# Mutating a nanobody against VacJ

The target is VacJ from Cytophagales bacterium, possibly a single domain of it: MKITPIQDPGEEPLTVNRGIITVIPKQPFFEWFNKLAPDMPVQLEEFKENNGYLVTGNFADWEKVLKDNYRTMFENELWGMWTEPADWPVPRTFGLFKDWFDTKVSAIVYDLGSGPLQQQRG

The starting nanobody, numbered sequentially along its chain like the target: QVQLQESGGGLVQAGGSLRLSCAASGTIISRNNMGWYRQAPGKEREFVAAIWRGGPTHYADSVKGRFTISRDNAKNTVYLQMNSLKPEDTAVYYCAVFRGLGREGLDIDYWGQGTQVTVSS

Modelled complex:
Amino acid sequence: MKITPIQDPGEEPLTVNRGIITVIPKQPFFEWFNKLAPDMPVQLEEFKENNGYLVTGNFADWEKVLKDNYRTMFENELWGMWTEPADWPVPRTFGLFKDWFDTKVSAIVYDLGSGPLQQQRG
Amino acid sequence: QVQLQESGGGLVQAGGSLRLSCAASGTIISRNNMGWYRQAPGKEREFVAAIWRGGPTHYADSVKGRFTISRDNAKNTVYLQMNSLKPEDTAVYYCAVFRGLGREGLDIDYWGQGTQVTVSS
Repeated sequence: MKITPIQDPGEEPLTVNRGIITVIPKQPFFEWFNKLAPDMPVQLEEFKENNGYLVTGNFADWEKVLKDNYRTMFENELWGMWTEPADWPVPRTFGLFKDWFDTKVSAIVYDLGSGPLQQQRG
Repeated sequence: QVQLQESGGGLVQAGGSLRLSCAASGTIISRNNMGWYRQAPGKEREFVAAIWRGGPTHYADSVKGRFTISRDNAKNTVYLQMNSLKPEDTAVYYCAVFRGLGREGLDIDYWGQGTQVTVSS
């Protein structure tokens, strides 16, 4: 028996062999920065974009994927605002990370670009 | 190599306007914090304006309300719109990429070459 799709959507876009975590800073992150930089304050609503982090792992268990990667993500978010690590929060626990950031996750990432993915220093 | 090239400087009468452009190569503007500094003869380079990757902007008090920083991510270019120019605005204007803020102010990674702005009376 031959099963023919009812709809032929044409060529489906390619995926990559990574999931993605979007990190969304919350009010405590901005309050921390604004205490350090009272002359250059920022507000949550001024930010129009958030960082996405490509990850590997078992995407049936996102809690573990987050727990395995949160230190890198936390430090990268801090580094992007304040370049004196001695002033960063300590300790940087997974609990603190979750208090300071929301995350949105996807196991499927479509690549709509042309050519191969490339990595570079940002 | 990261390179920043300013353009749009020149001679303008007081009260006039100029728009400076800063074209970047070797880096992506949308992934960076960008700023403008200026240096008048015999003075230290001073902060003018900044735009964070995420959108927030900040201005020196001396230019607030008159200058606007913006960017066009598609063109990989940052702009400084300068209105109501005064002779005191005469300086070489530098585009910059900054990492973030530190205890001494913006932590600059790269400087542009500069463009001269001269405001006549």

Every structure and every effect on binding described here is predicted by computation rather than measured.

1. The first mutant is E104D, which shortens an acidic side chain in the nanobody's CDR3 loop. Glu104 has no steady contact with the target. Predicted binding is essentially unchanged. Asp104 finds no lasting partner either, so the length of this side chain probably matters little. The starting design remains the parent sequence.

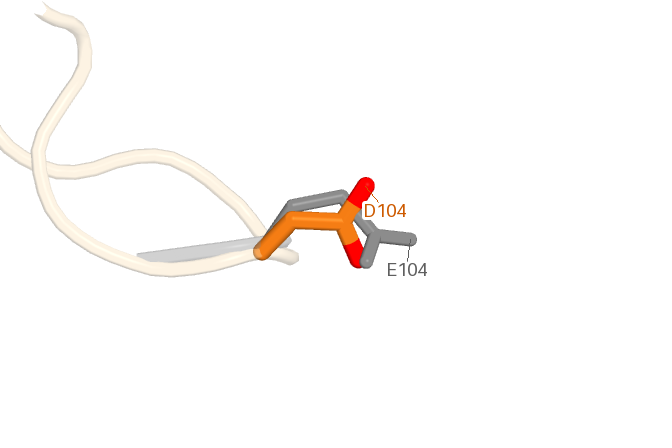
E104D, with no target residue near enough to draw; close-ups show the old side chain in gray, the new one in orange and target residues in blue. These views use one predicted model apiece and draw its polar contacts as dashes; the text counts only contacts that most of the models share.

2. G102T adds a side chain in CDR3, where Gly102 only grazes the target's Trp82 and Thr83. Predicted binding is much stronger. Thr102 packs against target Glu84, and the neighboring nanobody residue Arg103 trades its packing on Glu84 for a backbone hydrogen bond to it. The nanobody's Arg99 and Leu101 stop packing on target Trp79 and Ala37, respectively. Threonine probably supplies a small contact surface while restraining a loop that glycine leaves flexible. This mutant becomes the parent sequence.

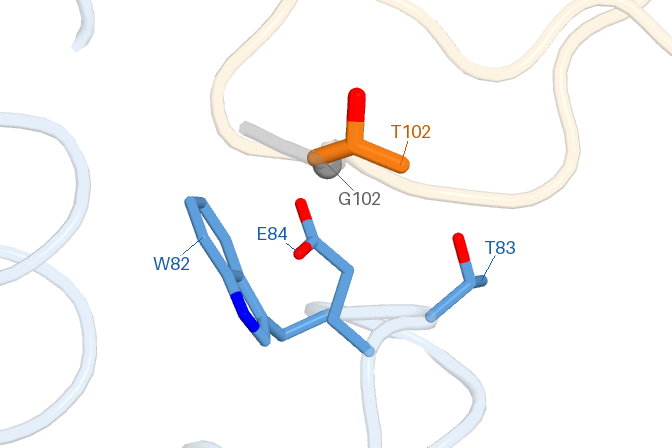
G102T beside target residues Trp82, Thr83 and Glu84.

3. R99L swaps a charged CDR3 residue for a hydrophobic one. Arg99 now just brushes the target's Trp79, Gly80 and Thr83. The mutation is predicted to be harmless, with no benefit either. Leu99 brushes the same residues, which suggests that the arginine's charge contributes little. The parent sequence keeps Arg99.

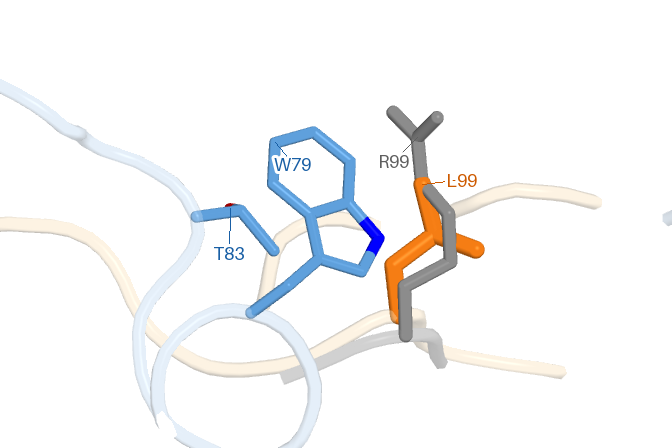
R99L with target residues Trp79 and Thr83.

4. R99H+G100M changes adjacent CDR3 residues. Both lie lightly against target Gly80 and Thr83, with Arg99 also near Trp79 and Gly100 near Met81. Together the mutations are predicted to destabilize the complex severely. His99 packs on target Trp79 and Thr83, and Met100 on Trp82, but CDR2 shifts: its Arg53 loses a salt bridge to target Glu49 and a hydrogen bond to Asn51, and its His58 stops packing on target Pro41. The nanobody's Gly54 and Asn73 gain hydrogen bonds to Glu49. Extra bulk in CDR3 may reseat the whole nanobody, though neither mutation can be blamed alone. Both are dropped.

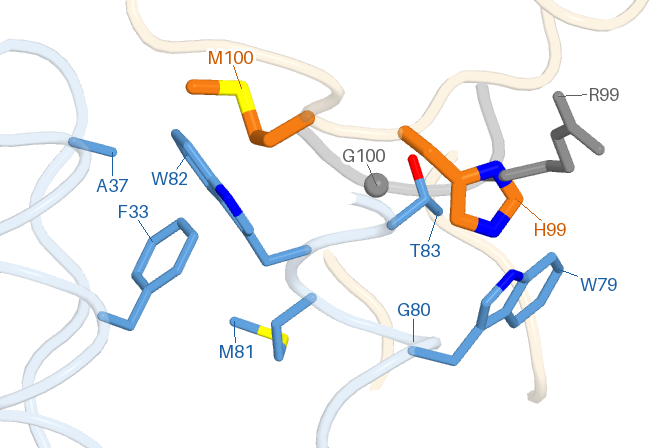
R99H+G100M among target residues including Trp79, Gly80, Met81, Trp82 and Thr83.

5. P56D+L101M alters both CDR2 and CDR3. Pro56 rests on the target's Val42, Glu46 and Phe47. Leu101 packs against target Phe33, Met40 and Trp82, and forms backbone-to-backbone hydrogen bonds with Met81 and Thr83. Predicted binding is weaker. Met101 keeps the leucine's contacts and also reaches target Ala37. Asp56 holds on to Val42 and hydrogen bonds to the backbone of target Gln43, but it leaves Phe47 and puts a negative charge close to Glu46. That repulsion is a plausible cause, although the pair is not separated. The parent sequence stands.

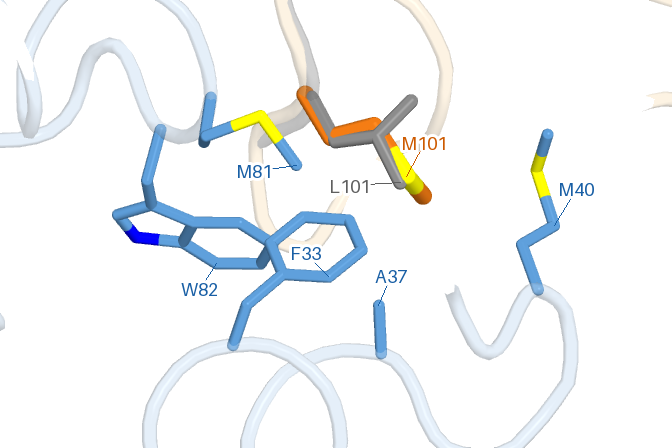
L101M with target residues Phe33, Ala37, Met40, Met81 and Trp82.

6. R99L+T102S combines the earlier leucine, replacing the loosely engaged Arg99, with removal of a methyl group from Thr102, which packs on target Glu84. Predicted binding stays about level. Ser102 still packs on Glu84, as does the nanobody's Arg103 now, and its Leu101 adds a backbone hydrogen bond to target Thr83. Since R99L is neutral alone, the methyl group appears dispensable. Neither mutation is kept.

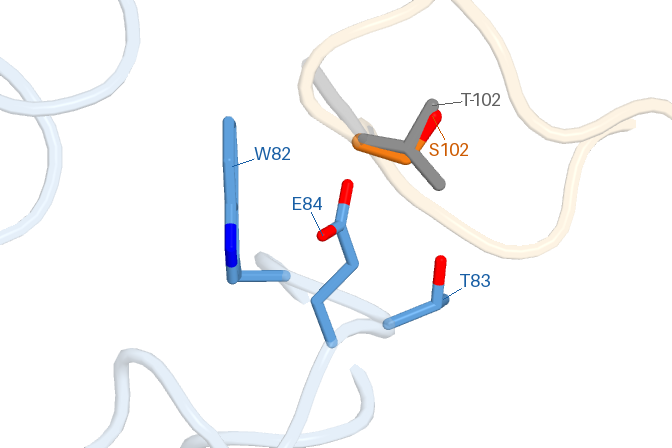
T102S next to target residues Trp82, Thr83 and Glu84.

7. P56K+R99S places a positive charge where Pro56 meets target Val42, Glu46 and Phe47, and shortens Arg99 beside target Trp79, Gly80 and Thr83. The pair is predicted to be neither helpful nor harmful. Lys56 packs on Glu46 and forms a salt bridge with it, giving up Val42 and Phe47, while the nanobody's Trp52 picks up Val42. Ser99 stays as loosely engaged as the arginine. The salt bridge may simply offset the lost hydrophobic packing, and the parent sequence is retained.

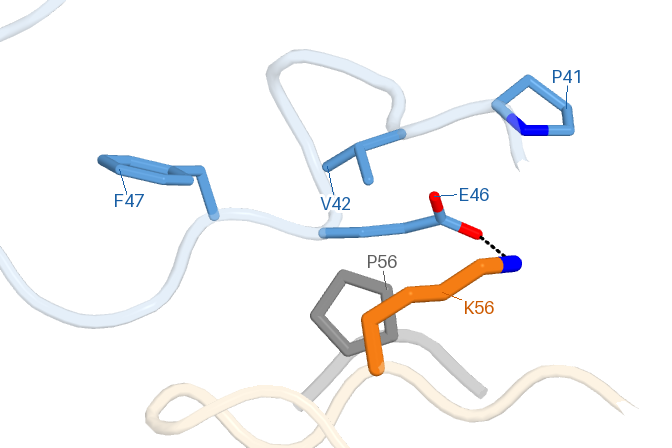
P56K with target residues Pro41, Val42, Glu46 and Phe47.

8. T102Y puts an aromatic ring where the nanobody's Thr102 sits against target Glu84. Predicted binding is far weaker. Despite its size, Tyr102 only skims the target's Trp82, Thr83 and Glu84, and the nanobody's Arg103 loses its backbone hydrogen bond to Glu84. The ring is probably too large to let the loop settle as it does with threonine or serine. Thr102 stays.

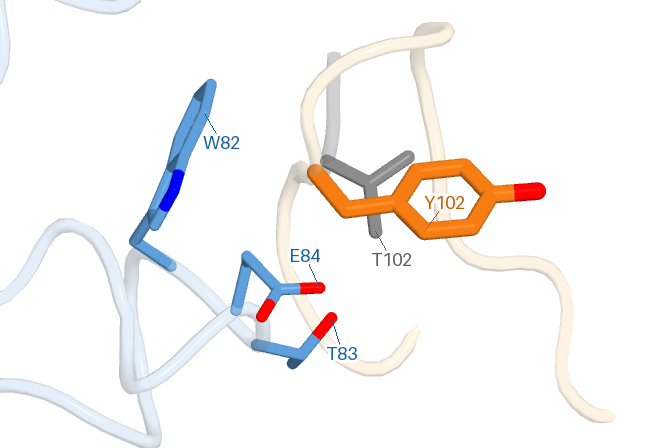
T102Y alongside target residues Trp82, Thr83 and Glu84.

9. G54R+L101V lengthens a CDR2 residue and trims one in CDR3. Gly54 contributes only a backbone-to-backbone hydrogen bond with target Lys48, while Leu101 sits against target Phe33, Met40 and Trp82. This combination is predicted to stabilize the complex. Arg54 keeps the bond to Lys48, packs on target Phe47, hydrogen bonds to Asn50 and the backbone of Glu49, and forms a salt bridge with Glu77. Val101 preserves the leucine's packing and backbone bonds, while the nanobody's His58 loses a hydrogen bond to the backbone of target Pro41. Arginine's reach and charge seem well suited to this partly acidic patch, but the gain belongs to the pair. Both mutations enter the parent sequence.

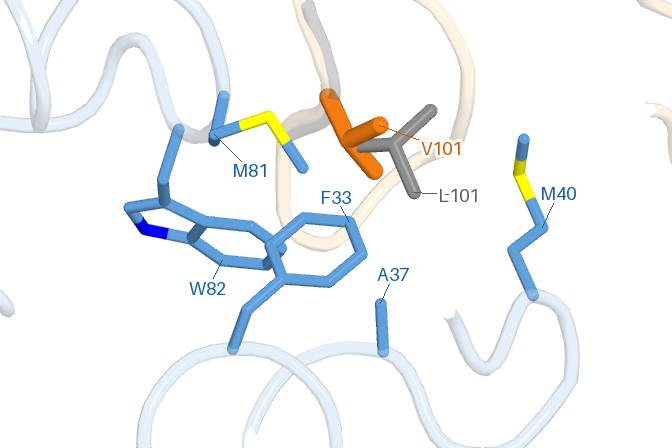
L101V with target residues Phe33, Ala37, Met40, Met81 and Trp82.

10. T102N offers a small amide in place of Thr102, the CDR3 residue resting on target Glu84. There is no appreciable change in predicted binding. Asn102 packs on Glu84 too. The nanobody's Arg99 settles onto target Trp79 and Thr83, and its Val101 adds a backbone hydrogen bond to Thr83. A compact polar side chain seems to suffice here, and the parent sequence keeps threonine.

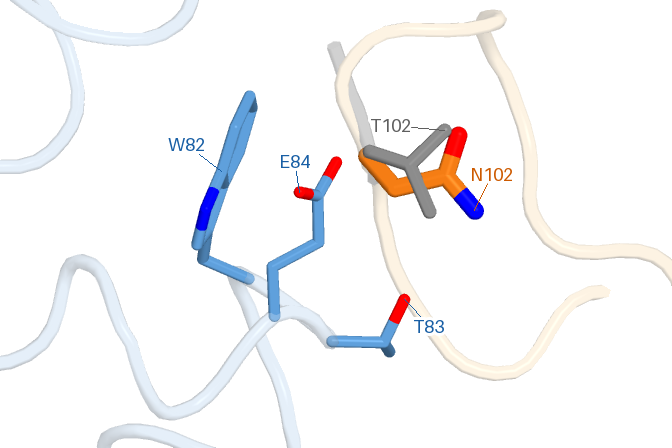
T102N near target residues Trp82, Thr83 and Glu84.

11. N33L makes a CDR1 residue hydrophobic. The nanobody's Asn33 has only glancing contact with target Gly80. The mutation is predicted to be harmful. Leu33 grazes target Met40 instead, the nanobody's Val101 stops packing on target Phe33 and Met40, and its His58 comes off target Pro41. Asn33 may help position the neighboring loops, which would explain how a residue with so little direct contact can matter. It is retained.

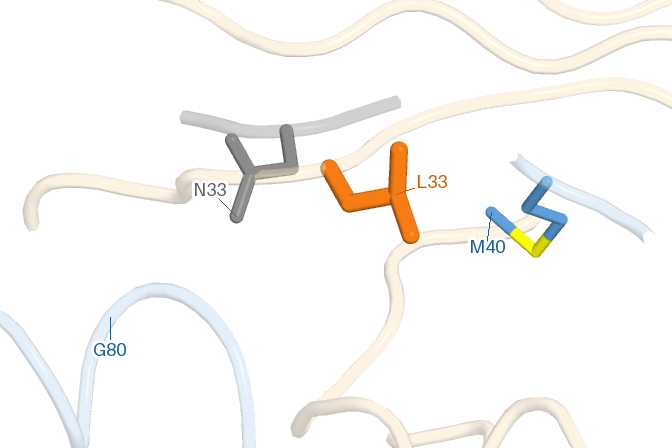
N33L with target residues Met40 and Gly80.

12. H58R+D107Y replaces His58 in CDR2, which packs on target Met40 and Pro41, and Asp107 in CDR3, which hydrogen bonds to target Thr83. Predicted binding becomes much weaker. Arg58 stays on Met40, hydrogen bonds to the backbone of Pro41 and forms a salt bridge with target Glu46. Tyr107 packs on Thr83 without the hydrogen bond, and the nanobody's Val101 loses its packing on Met40. These losses may outweigh the new salt bridge, but the contacts do not clearly account for so large a drop or show which mutation causes it. Both are discarded.

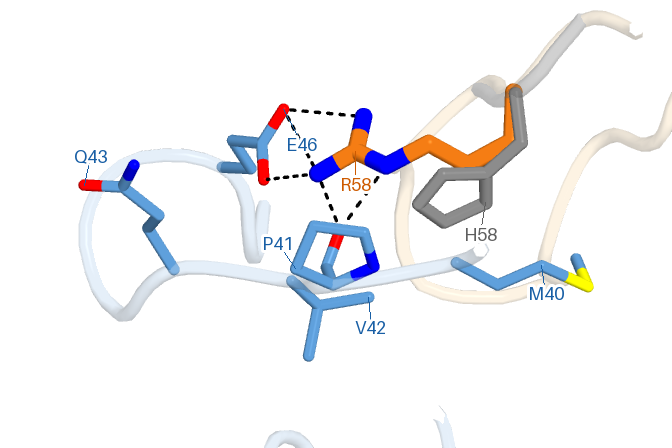
H58R with target residues Met40, Pro41, Val42, Gln43 and Glu46.

13. G100S+R103P changes CDR3 on either side of Val101 and Thr102. Gly100 lightly touches target Gly80, Met81 and Thr83. Arg103 packs on target Trp82, makes a backbone hydrogen bond to Glu84 and forms a salt bridge with Asp87. The pair is predicted to destabilize the complex. Ser100 packs on Met81 and hydrogen bonds to Thr83, but Pro103 retains only Trp82, and the nanobody's Thr102 slips off Glu84. Proline has neither a charge nor a backbone NH, making it the likelier culprit, although serine is not tested alone. The parent sequence is unchanged.

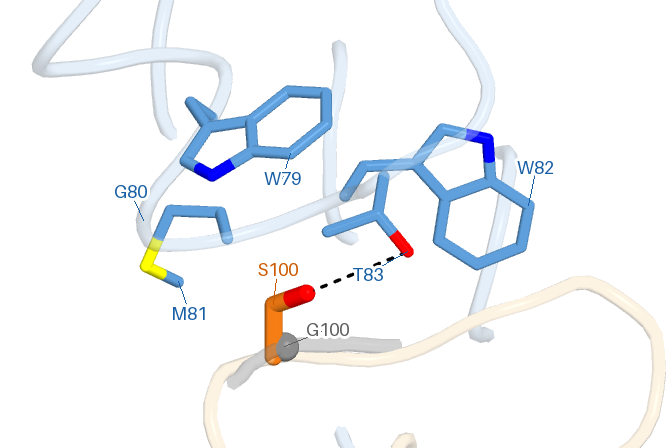
G100S among target residues Trp79, Gly80, Met81, Trp82 and Thr83.

14. G55N adds a polar side chain to CDR2, where Gly55 brushes the target's Glu46 and Lys48. Predicted binding holds roughly steady. Asn55 hydrogen bonds to the backbone of Glu46 and packs on Lys48, while the nanobody's Arg54 loses its hydrogen bonds to target Glu49 and Asn50. The gains and losses probably cancel, and Gly55 stays.

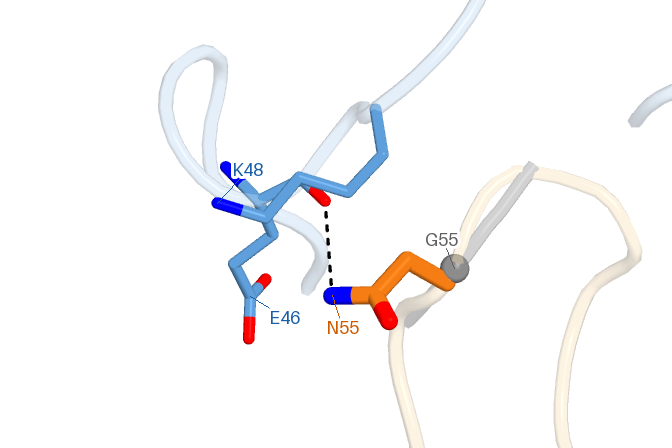
G55N with target residues Glu46 and Lys48.

15. R99N substitutes a short, neutral residue for the nanobody's Arg99, at the fringe of target Trp79, Gly80 and Thr83. The swap is predicted to be harmless. Asn99 makes the same faint contacts, as leucine and serine do, so this position seems to demand little. With nothing gained, it is not carried forward.

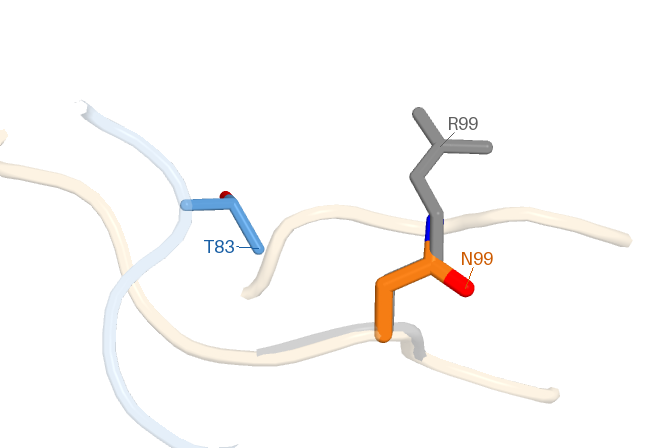
R99N beside target residue Thr83.

16. V101L+T102S restores leucine where the nanobody's Val101 packs on target Phe33, Met40 and Trp82, and trims Thr102 against target Glu84. Predicted binding matches that of the parent sequence closely. Both new residues preserve these contacts. Leu101 adds a backbone hydrogen bond to target Thr83, the nanobody's His58 regains its bond to the backbone of target Pro41, and its Arg99 packs on target Trp79 and Thr83. Leucine and valine look interchangeable, which suggests that Arg54 supplies most of the predicted gain in mutant 9. The parent sequence is kept.

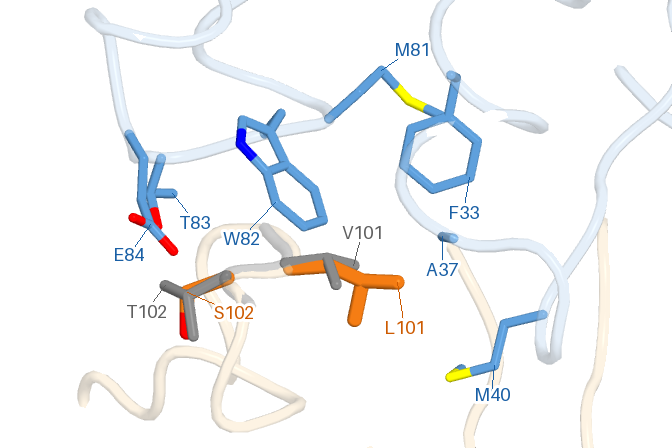
V101L+T102S with target residues including Phe33, Met40, Trp82, Thr83 and Glu84.

The best design is mutant 9, which carries G54R+L101V+G102T. Its modelled interface is a confident one, and its predicted binding is much stronger than that of the starting nanobody.

Its sequence is: QVQLQESGGGLVQAGGSLRLSCAASGTIISRNNMGWYRQAPGKEREFVAAIWRRGPTHYADSVKGRFTISRDNAKNTVYLQMNSLKPEDTAVYYCAVFRGVTREGLDIDYWGQGTQVTVSS

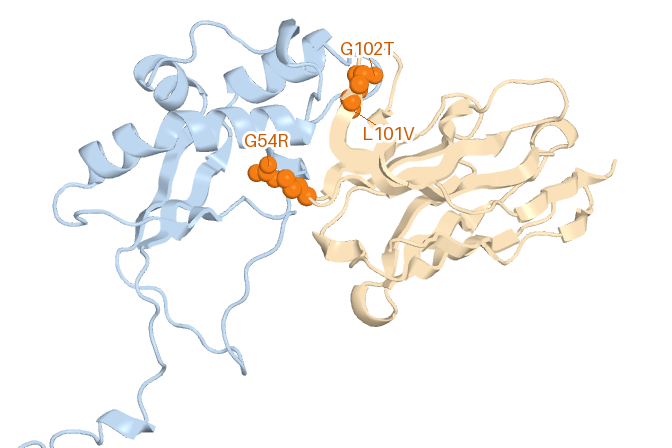
The whole final complex, with the target in pale blue, the nanobody in pale orange and side chains that differ from the start as orange spheres.

The predictions favor a binder that grips VacJ with both CDR3 and CDR2. In CDR3, position 101 suits valine or leucine against the hydrophobic patch of target Phe33, Met40 and Trp82, with its backbone bonded to Met81 and Thr83. Position 102 needs a small polar side chain against target Glu84: threonine, serine or asparagine. The nanobody's Arg103 pairs with target Asp87, its Asp107 hydrogen bonds to target Thr83, and its Leu106 covers target Met40.

In CDR2, the predictions favor positive charge facing the target's acidic residues, with Arg54 reaching Glu77 and Arg53 reaching Glu49. Trp52 packs on target Phe33 and Met81, Pro56 on Val42, Glu46 and Phe47, and His58 on Met40 and Pro41. Nanobody positions 55, 99 and 104 tolerate some change, without predicted benefit.

The clearest choices to avoid in the nanobody are glycine or tyrosine at 102 and leucine at 33. The pairs R99H+G100M, P56D+L101M, H58R+D107Y and G100S+R103P are also disfavored, with individual blame uncertain. They counsel against bulk at 100, negative charge near target Glu46, and giving up the polar contacts of the nanobody's Arg103 and Asp107.